# Designing a minibinder against an HTH-type transcriptional regulator

The target is an HTH-type transcriptional regulator from Paracoccaceae.

Target sequence: MADLDLSDTFGEIAPRFGISRPAGRCFGAIWRAAQAPSAEDLVAQLGLSRSNVSVALKELREAGLIQSARSPGSRKDYFIAPPDPWELARLVLSERARRVFGPARDQLAALETRSADPRAAALCDVFDAVSGHLDALSKLSPDALAGQIDASRSAQKSGGKKKKKKG

Starting binder: SLFERALEVYAEAREAHEEADDEESAREFLRYWSRLYRIIAEFARNAEEGSSEEEEEELEEEFEELQEEFFEAVEEYNERRR

Folding the sequences together gives this model.
């Protein structure tokens, strides 16, 4: 019931993050699966054509949202997705930023060479900075990000405490 | 193979996460599950692109160590639930 709707729900929300509806459905099925599904499992489970699943899986792999694996002695590829919702959120935001900010930045850069308005150049710099920051977040290990969060939380909780100093 | 074993342990880590009945245990099992995801991705990448013998040995050691840590955590969790 609620579990059966997860693939449909990810299909519905995926376009808001720049991911096709079929790819969102495939992702939901991979993410909730008790065991890593094959492409044939996804075809049967979702009622999509083999070509639609193939295109969706390629889209997901290019976005870094799934990994494929092939067991030795098997001709089947299996698919897994990042279990940690924090890592998933970082990957989705990075992909969205890349697909929105990249093209927009390129278009603004072309205008900048023909425009005297310095705000166009500044906006390019902002897009580059935001895209770079989101990309850097997507490359942090879960432990590295948790360490940054712990340091922030510790500073917030112990705010005002003196650090030990020489002398 | 270690790859097939890693997929099995991955499924067990997912199950442990789903069955955990307190937030701390659920987060701990989620961390094991995520580390297994990363190891499996590395095994798959090495199979496609190749790796040095040293890199493969390090990854195999990392997996074996992670597997042992995970099953110890499951044992401790089960003992607490008495």
């Amino acid at each position: 019931m609620a579990d059966l709707d997860l693939s449909d729900t990810f299909g519905e929300i995926a376009p808001r993050f720049g991911i096709s509806r079929p790819a969102g459905r495939c992702f939901g099925a991979i993410w909730r699966a008790a065991q890593a599904p094959s492409a044939e499992d996804l075809v049967a489970q979702l009622g999509l054509s083999r070509s639609n699943v193939s295109v969706a899986l390629k889209e997901l792999r290019e976005a870094g949202l799934i990994q494929s694996a092939r067991s030795p002695g098997s001709r089947k590829d299996y698919f897994i997705a990042p279990p940690d919702p924090w890592e998933l959120a970082r990957l989705v935001l990075s992909e969205r930023a890349r697909r929105v900010f990249g093209p927009a930045r390129d278009q603004l850069a072309a205008l900048e060479t023909r425009s005297a308005d310095p705000r166009a150049a500044a906006l390019c710099d902002v897009f580059d900075a935001v895209s770079g920051h989101l990309d850097a977040l997507s490359k942090l290990s879960p432990d590295a990000l948790a360490g940054q969060i712990d340091a922030s939380r510790s500073a917030q909780k112990s705010g005002g405490k003196k650090k030990k100093k020489k002398g | 193979s270690l790859f097939e074993r890693a997929l099995e342990v991955y499924a067990e880590a997912r199950e442990a996460h789903e069955e955990a009945d307190d937030e701390e245990s659920a987060r701990e099992f989620l961390r094991y599950w995520s580390r297994l995801y990363r190891i499996i991705a590395e095994f798959a990448r090495n199979a496609e692109e190749g790796s040095s013998e040293e890199e493969e040995e390090e990854l195999e050691e990392e997996f074996e160590e992670l597997q042992e840590e995970f099953f110890e955590a499951v044992e401790e969790y089960n003992e607490r639930r008495r």

All structures and outcomes here are computed rather than measured, with each effect reflecting how a model judges the interface it predicts.

## Trial 1: W33R

What happens when W33, in the binder's second helix, becomes arginine?

Prediction: W33R is predicted to bind worse than the parent, the best design so far. The tryptophan rests against target P83, whereas the variant cannot be placed reliably on the target. Aromatic faces pair well with proline rings, and a flexible, charged side chain is probably a poor replacement.

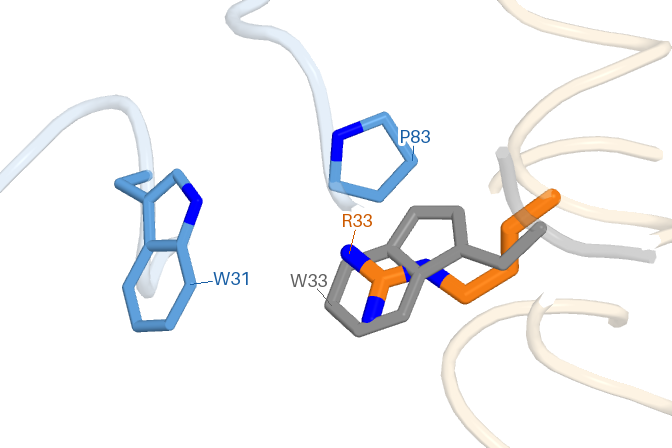
W33R near target W31 and P83, with the old side chain gray, the new one orange and target residues blue. In every panel, a dashed line is a polar contact in that particular model; the text goes by what most predictions agree on, which may be fewer bonds.

## Trial 2: E4D

Does shortening an acidic side chain in the binder's first helix matter?

Prediction: E4D leaves computed binding about the same. Both glutamate and aspartate form a hydrogen bond with target S71, suggesting that either length can reach it. The parent keeps E4.

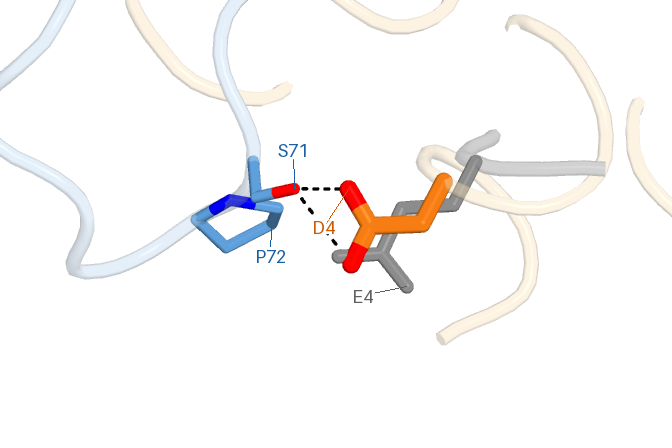
E4D beside target S71 and P72.

## Trial 3: S34K + A41N

How does the second helix take to larger, polar residues at two small positions?

Prediction: S34K + A41N is less likely to bind, by the model. In the parent, S34 grazes target P83 and D84, and A41 sits against target Q67. Crowding is plausible, but the variant's placement is too uncertain to show it, and either substitution could be responsible.

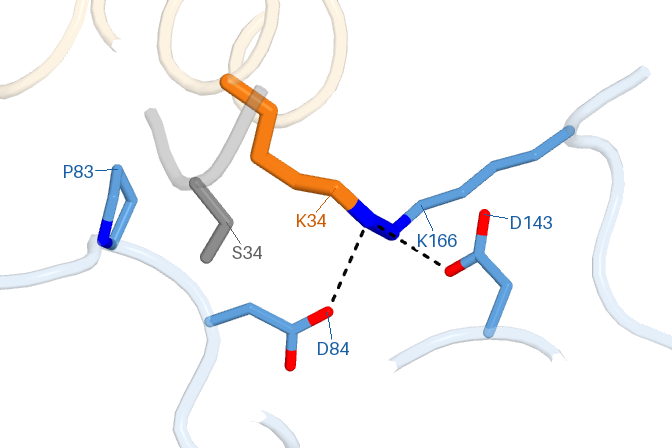
S34K with target P83, D84, D143 and K166.

## Trial 4: L30G

What follows from removing the side chain of L30 in the second helix?

Prediction: L30G is a predicted loss. The leucine lies against target P83 and D84, and without it no dependable binding arrangement emerges. Glycine offers no side chain for packing and tends to loosen helices, so both effects may contribute.

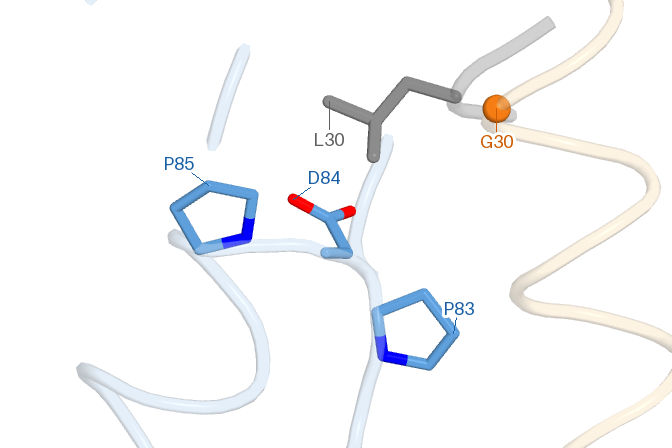
L30G near target P83, D84 and P85.

## Trial 5: Y37V

What does valine do in place of the second helix's Y37?

Prediction: With Y37V, computed binding goes down sharply. The tyrosine spans target Q67, I80, A81, P82 and P83, while the variant has no well-defined position on the target. Valine is hydrophobic too, but probably much too short to cover this broad, largely nonpolar patch.

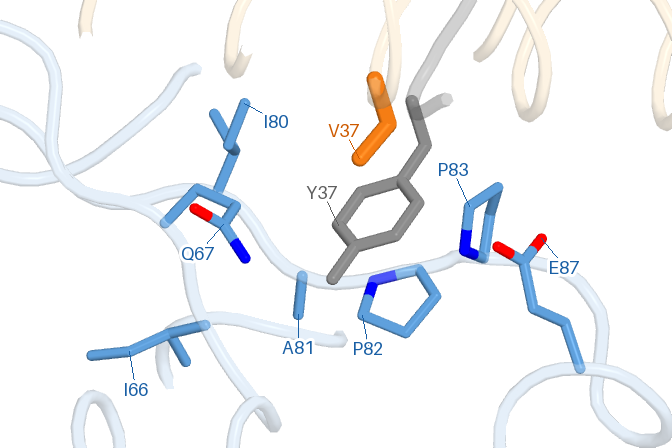
Y37V among target residues including Q67, I80, A81, P82 and P83.

## Trial 6: Y10M + S34Y

What if the first helix gives up a tyrosine and the second acquires one?

Prediction: Y10M + S34Y is predicted to bind more weakly. The parent's Y10 contacts target I80, and its S34 lies at the edge of target P83 and D84. The model cannot settle the variant in place, so it is unclear whether the cause is the missing ring, the added bulk or both.

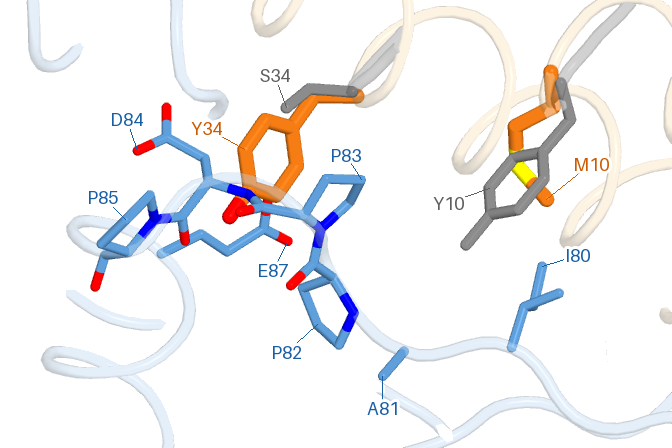
Y10M + S34Y laid onto the parent's pose, near target I80, P83, D84 and E87.

## Trial 7: R14H

How does histidine compare with arginine at position 14 of the first helix?

Prediction: R14H is predicted to bind more tightly and becomes the parent. Arginine hydrogen-bonds to the backbone of target R32 and A33 and leans on target A33 and A34. Histidine keeps only the bond to A33, while binder F3 picks up a contact with target P72. Perhaps a shorter, mostly neutral side chain is easier to hold in place near the target's positive R32, though the contacts alone do not establish why.

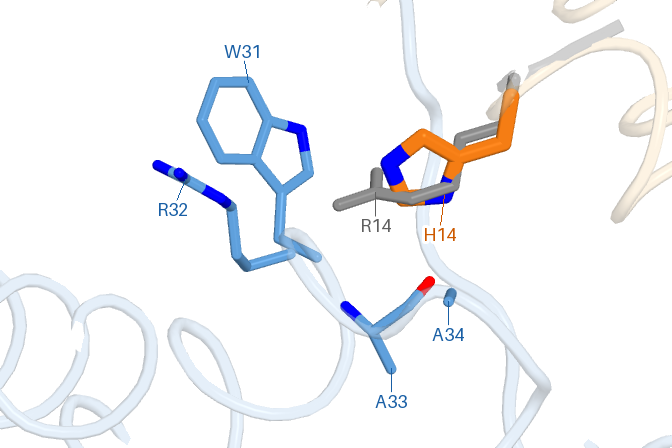
R14H beside target W31, R32, A33 and A34.

## Trial 8: L7H

What does histidine do at position 7 of the same helix?

Prediction: Computed binding goes down with L7H. Leucine only brushes target I80, and histidine brushes target A69 and I80. Elsewhere, binder E4 loses its hydrogen bond to target S71, while binder R31 gains a salt bridge with target D143. A polar ring may suit these nonpolar neighbors less well than leucine does.

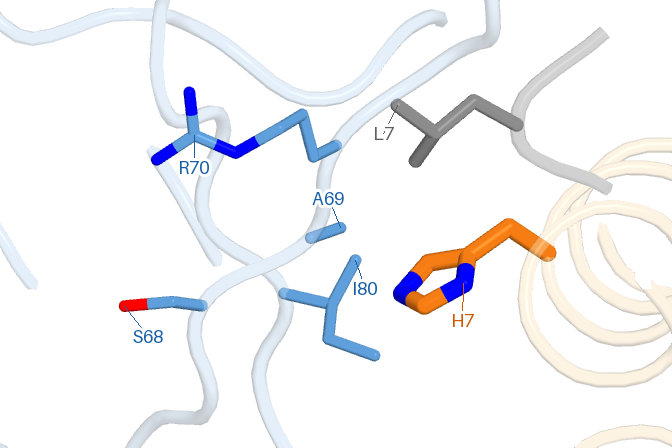
L7H with target S68, A69, R70 and I80.

## Trial 9: W33R

How does arginine at position 33 fare now that the parent carries H14?

Prediction: W33R is again a predicted loss. Arginine retains tryptophan's contact with target P83, but the binder shifts, and its F3 comes away from target A69, R70 and S71. New contacts do not make up for this: binder S1 hydrogen-bonds to target S71, binder E4 meets target Y78, and binder E15 forms a salt bridge with target R32. Tryptophan's rigid ring may help seat the whole binder.

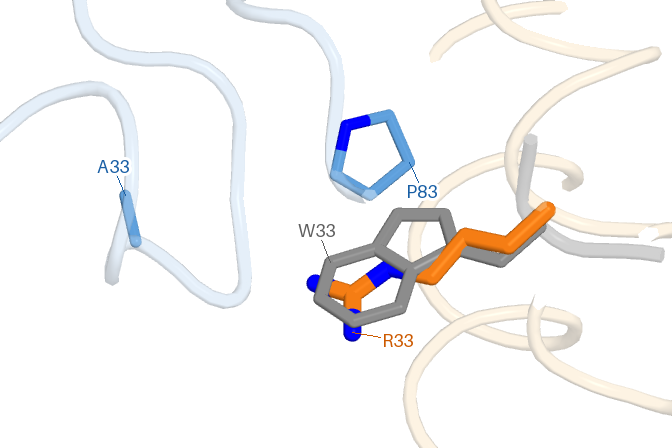
W33R near target A33 and P83.

## Trial 10: Y37S + I40V

What comes of shrinking two residues a turn apart in the second helix?

Prediction: Y37S + I40V is far less likely to bind, by the model. In the parent, both residues meet target I80, and Y37 also covers target Q67 and A81 through P83. No trustworthy complex is found for the variant. Given the large predicted loss with Y37V alone, removing the ring is the likely main cause, although I40V is not tested separately.

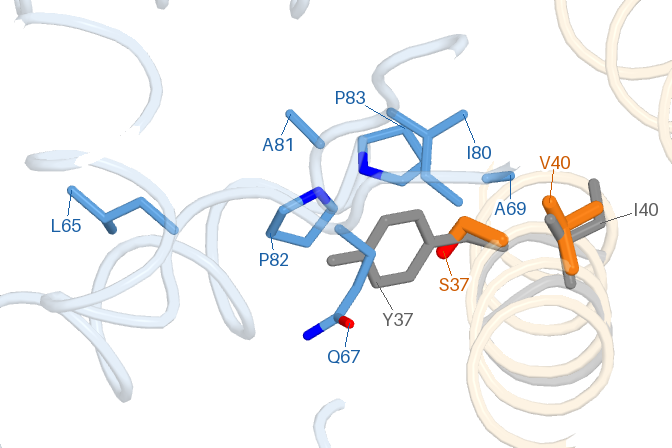
Y37S + I40V among target residues including Q67, A69, I80 and P83.

## Trial 11: Y10F + E18D

What if the first helix drops the hydroxyl at position 10 and shortens the acid at 18?

Prediction: Computed binding goes up with Y10F + E18D, and both substitutions carry forward. The parent's Y10 touches target I80 and hydrogen-bonds to the backbone of target A81, whereas F10 lies against target I80 and P83. Binder E18's salt bridge with target R32 disappears, leaving D18 without a steady partner, and binder F3 loses target P72. Better nonpolar packing may outweigh the lost polar bonds, but neither substitution can be credited alone.

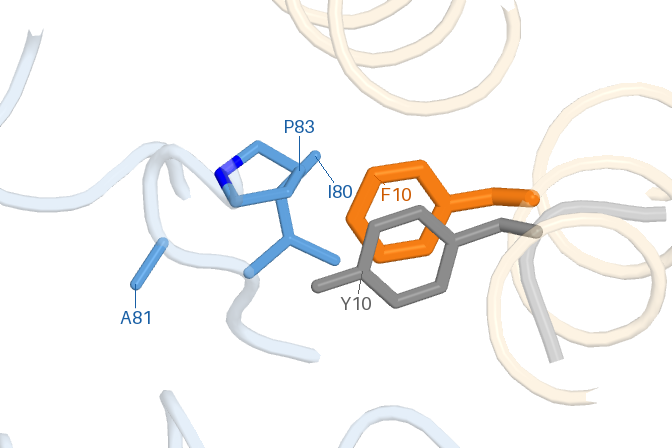
Y10F beside target I80, A81 and P83.

## Trial 12: F10L + A11F

What happens when the phenyl ring moves one position along the first helix, with leucine in its old place?

Prediction: F10L + A11F is predicted to bind worse. Binder L10 keeps F10's contact with target I80 but not with target P83. Where binder A11 skims target A34 and Q35, F11 presses against both, plus target A36 and I80. The wider contact may not offset the loss at P83, or the new ring may fit awkwardly.

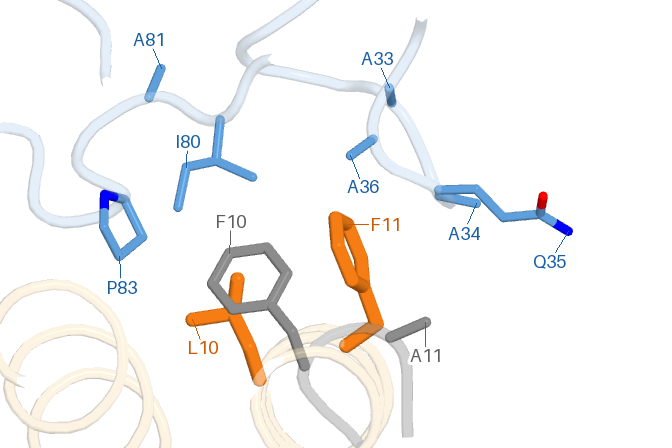
F10L + A11F near target A34, Q35, A36, I80 and P83.

## Trial 13: A47Q

Does a longer, polar side chain at position 47 of the second helix make a difference?

Prediction: A47Q is predicted to bind about as well as the parent, which keeps A47. Alanine has no lasting contact with the target, and glutamine only just reaches target R70. The position seems too peripheral for this substitution to matter.

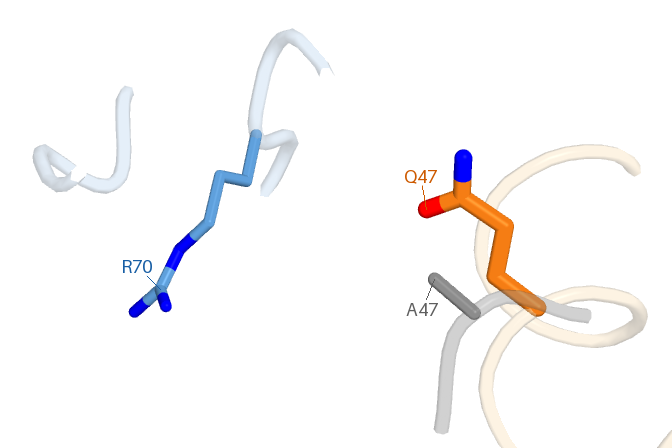
A47Q and target R70.

## Trial 14: S1Q + S34W

How does the binder respond to glutamine at its N-terminus and tryptophan at position 34 of the second helix?

Prediction: S1Q + S34W is predicted to bind more weakly. Binder S1 rests on target P72, which Q1 hardly reaches. Binder W34 replaces serine's glancing contacts with packing against target P83, E87 and P142, but binder F10 loses target P83. The bulky ring may disturb the fit around that proline, though S1Q could also contribute.

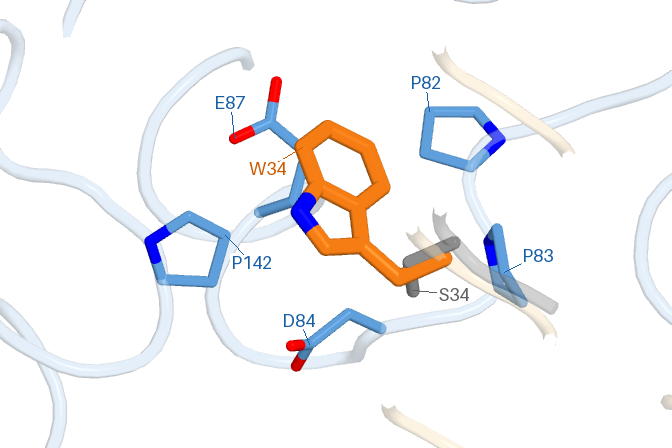
S34W with target P82, P83, D84, E87 and P142.

## Trial 15: F3M

What does methionine do in place of F3, near the start of the first helix?

Prediction: F3M is a predicted gain and becomes the parent. Phenylalanine contacts target A69, R70 and S71, while methionine contacts just A69 and S71. A flexible nonpolar chain may adapt better where this target strand runs into a loop, but the contacts give no clear explanation.

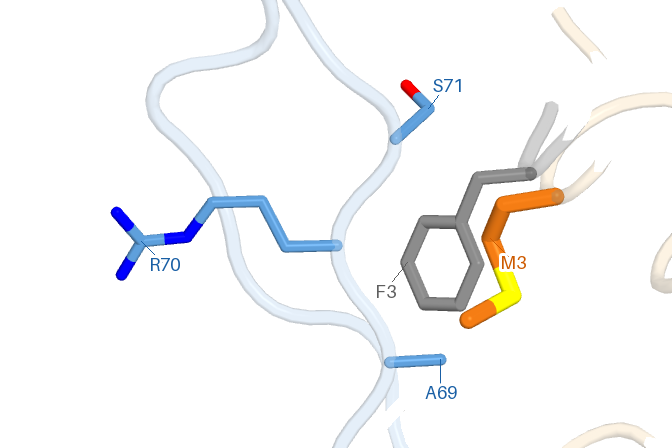
F3M beside target A69, R70 and S71.

## Trial 16: A47Q

With M3 in the parent, what does glutamine at position 47 do?

Prediction: Computed binding is essentially unchanged by A47Q, so A47 stays. Glutamine now hydrogen-bonds to the backbone of target R70, where alanine makes no steady contact. That bond may only repay the cost of displacing water and fixing a flexible side chain.

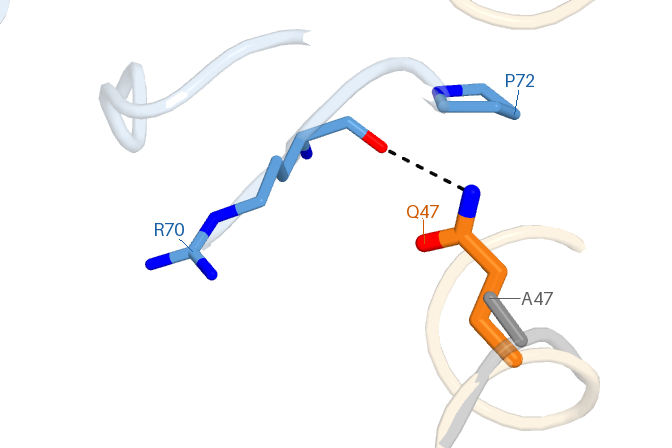
A47Q near target R70 and P72.

## The final design and what the target wants

The best design overall carries F3M + Y10F + R14H + E18D. It is predicted to bind far better than the starting binder, and its interface is modelled with confidence.

Final binder: SLMERALEVFAEAHEAHDEADDEESAREFLRYWSRLYRIIAEFARNAEEGSSEEEEEELEEEFEELQEEFFEAVEEYNERRR

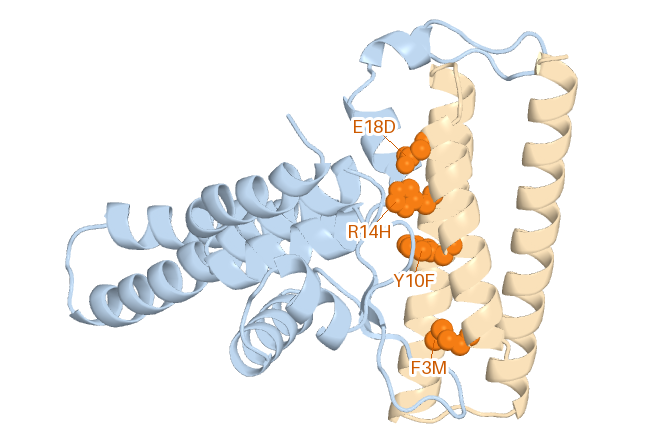
The whole final complex, with the target pale blue, the binder pale orange and the side chains of F3M + Y10F + R14H + E18D as orange spheres.

The predictions favor an aromatic and aliphatic cluster over target I80 through P83. Binder Y37 appears central, since both variants lacking it show large predicted losses. Around it, the favored binder residues are W33 and L30 against target P83, and F10 across target I80 and P83, although the evidence for F10 comes only from paired substitutions. Binder I40 and A41 complete the patch at target I80 and Q67.

Toward the edges, the predictions favor methionine at binder position 3, leucine over histidine at 7, and histidine at 14 for a hydrogen bond to the backbone of target A33. Either acid at binder position 4 reaches target S71. Binder R38 retains a salt bridge with target E87, whose importance is untested.

The predictions argue against shrinking binder Y37, stripping L30 to glycine or putting arginine at 33. They also suggest keeping binder position 34 small, though every larger residue there is tried alongside another substitution. Extra contacts alone do not ensure a predicted gain, and the favored designs preserve the nonpolar fit around target I80 and P83.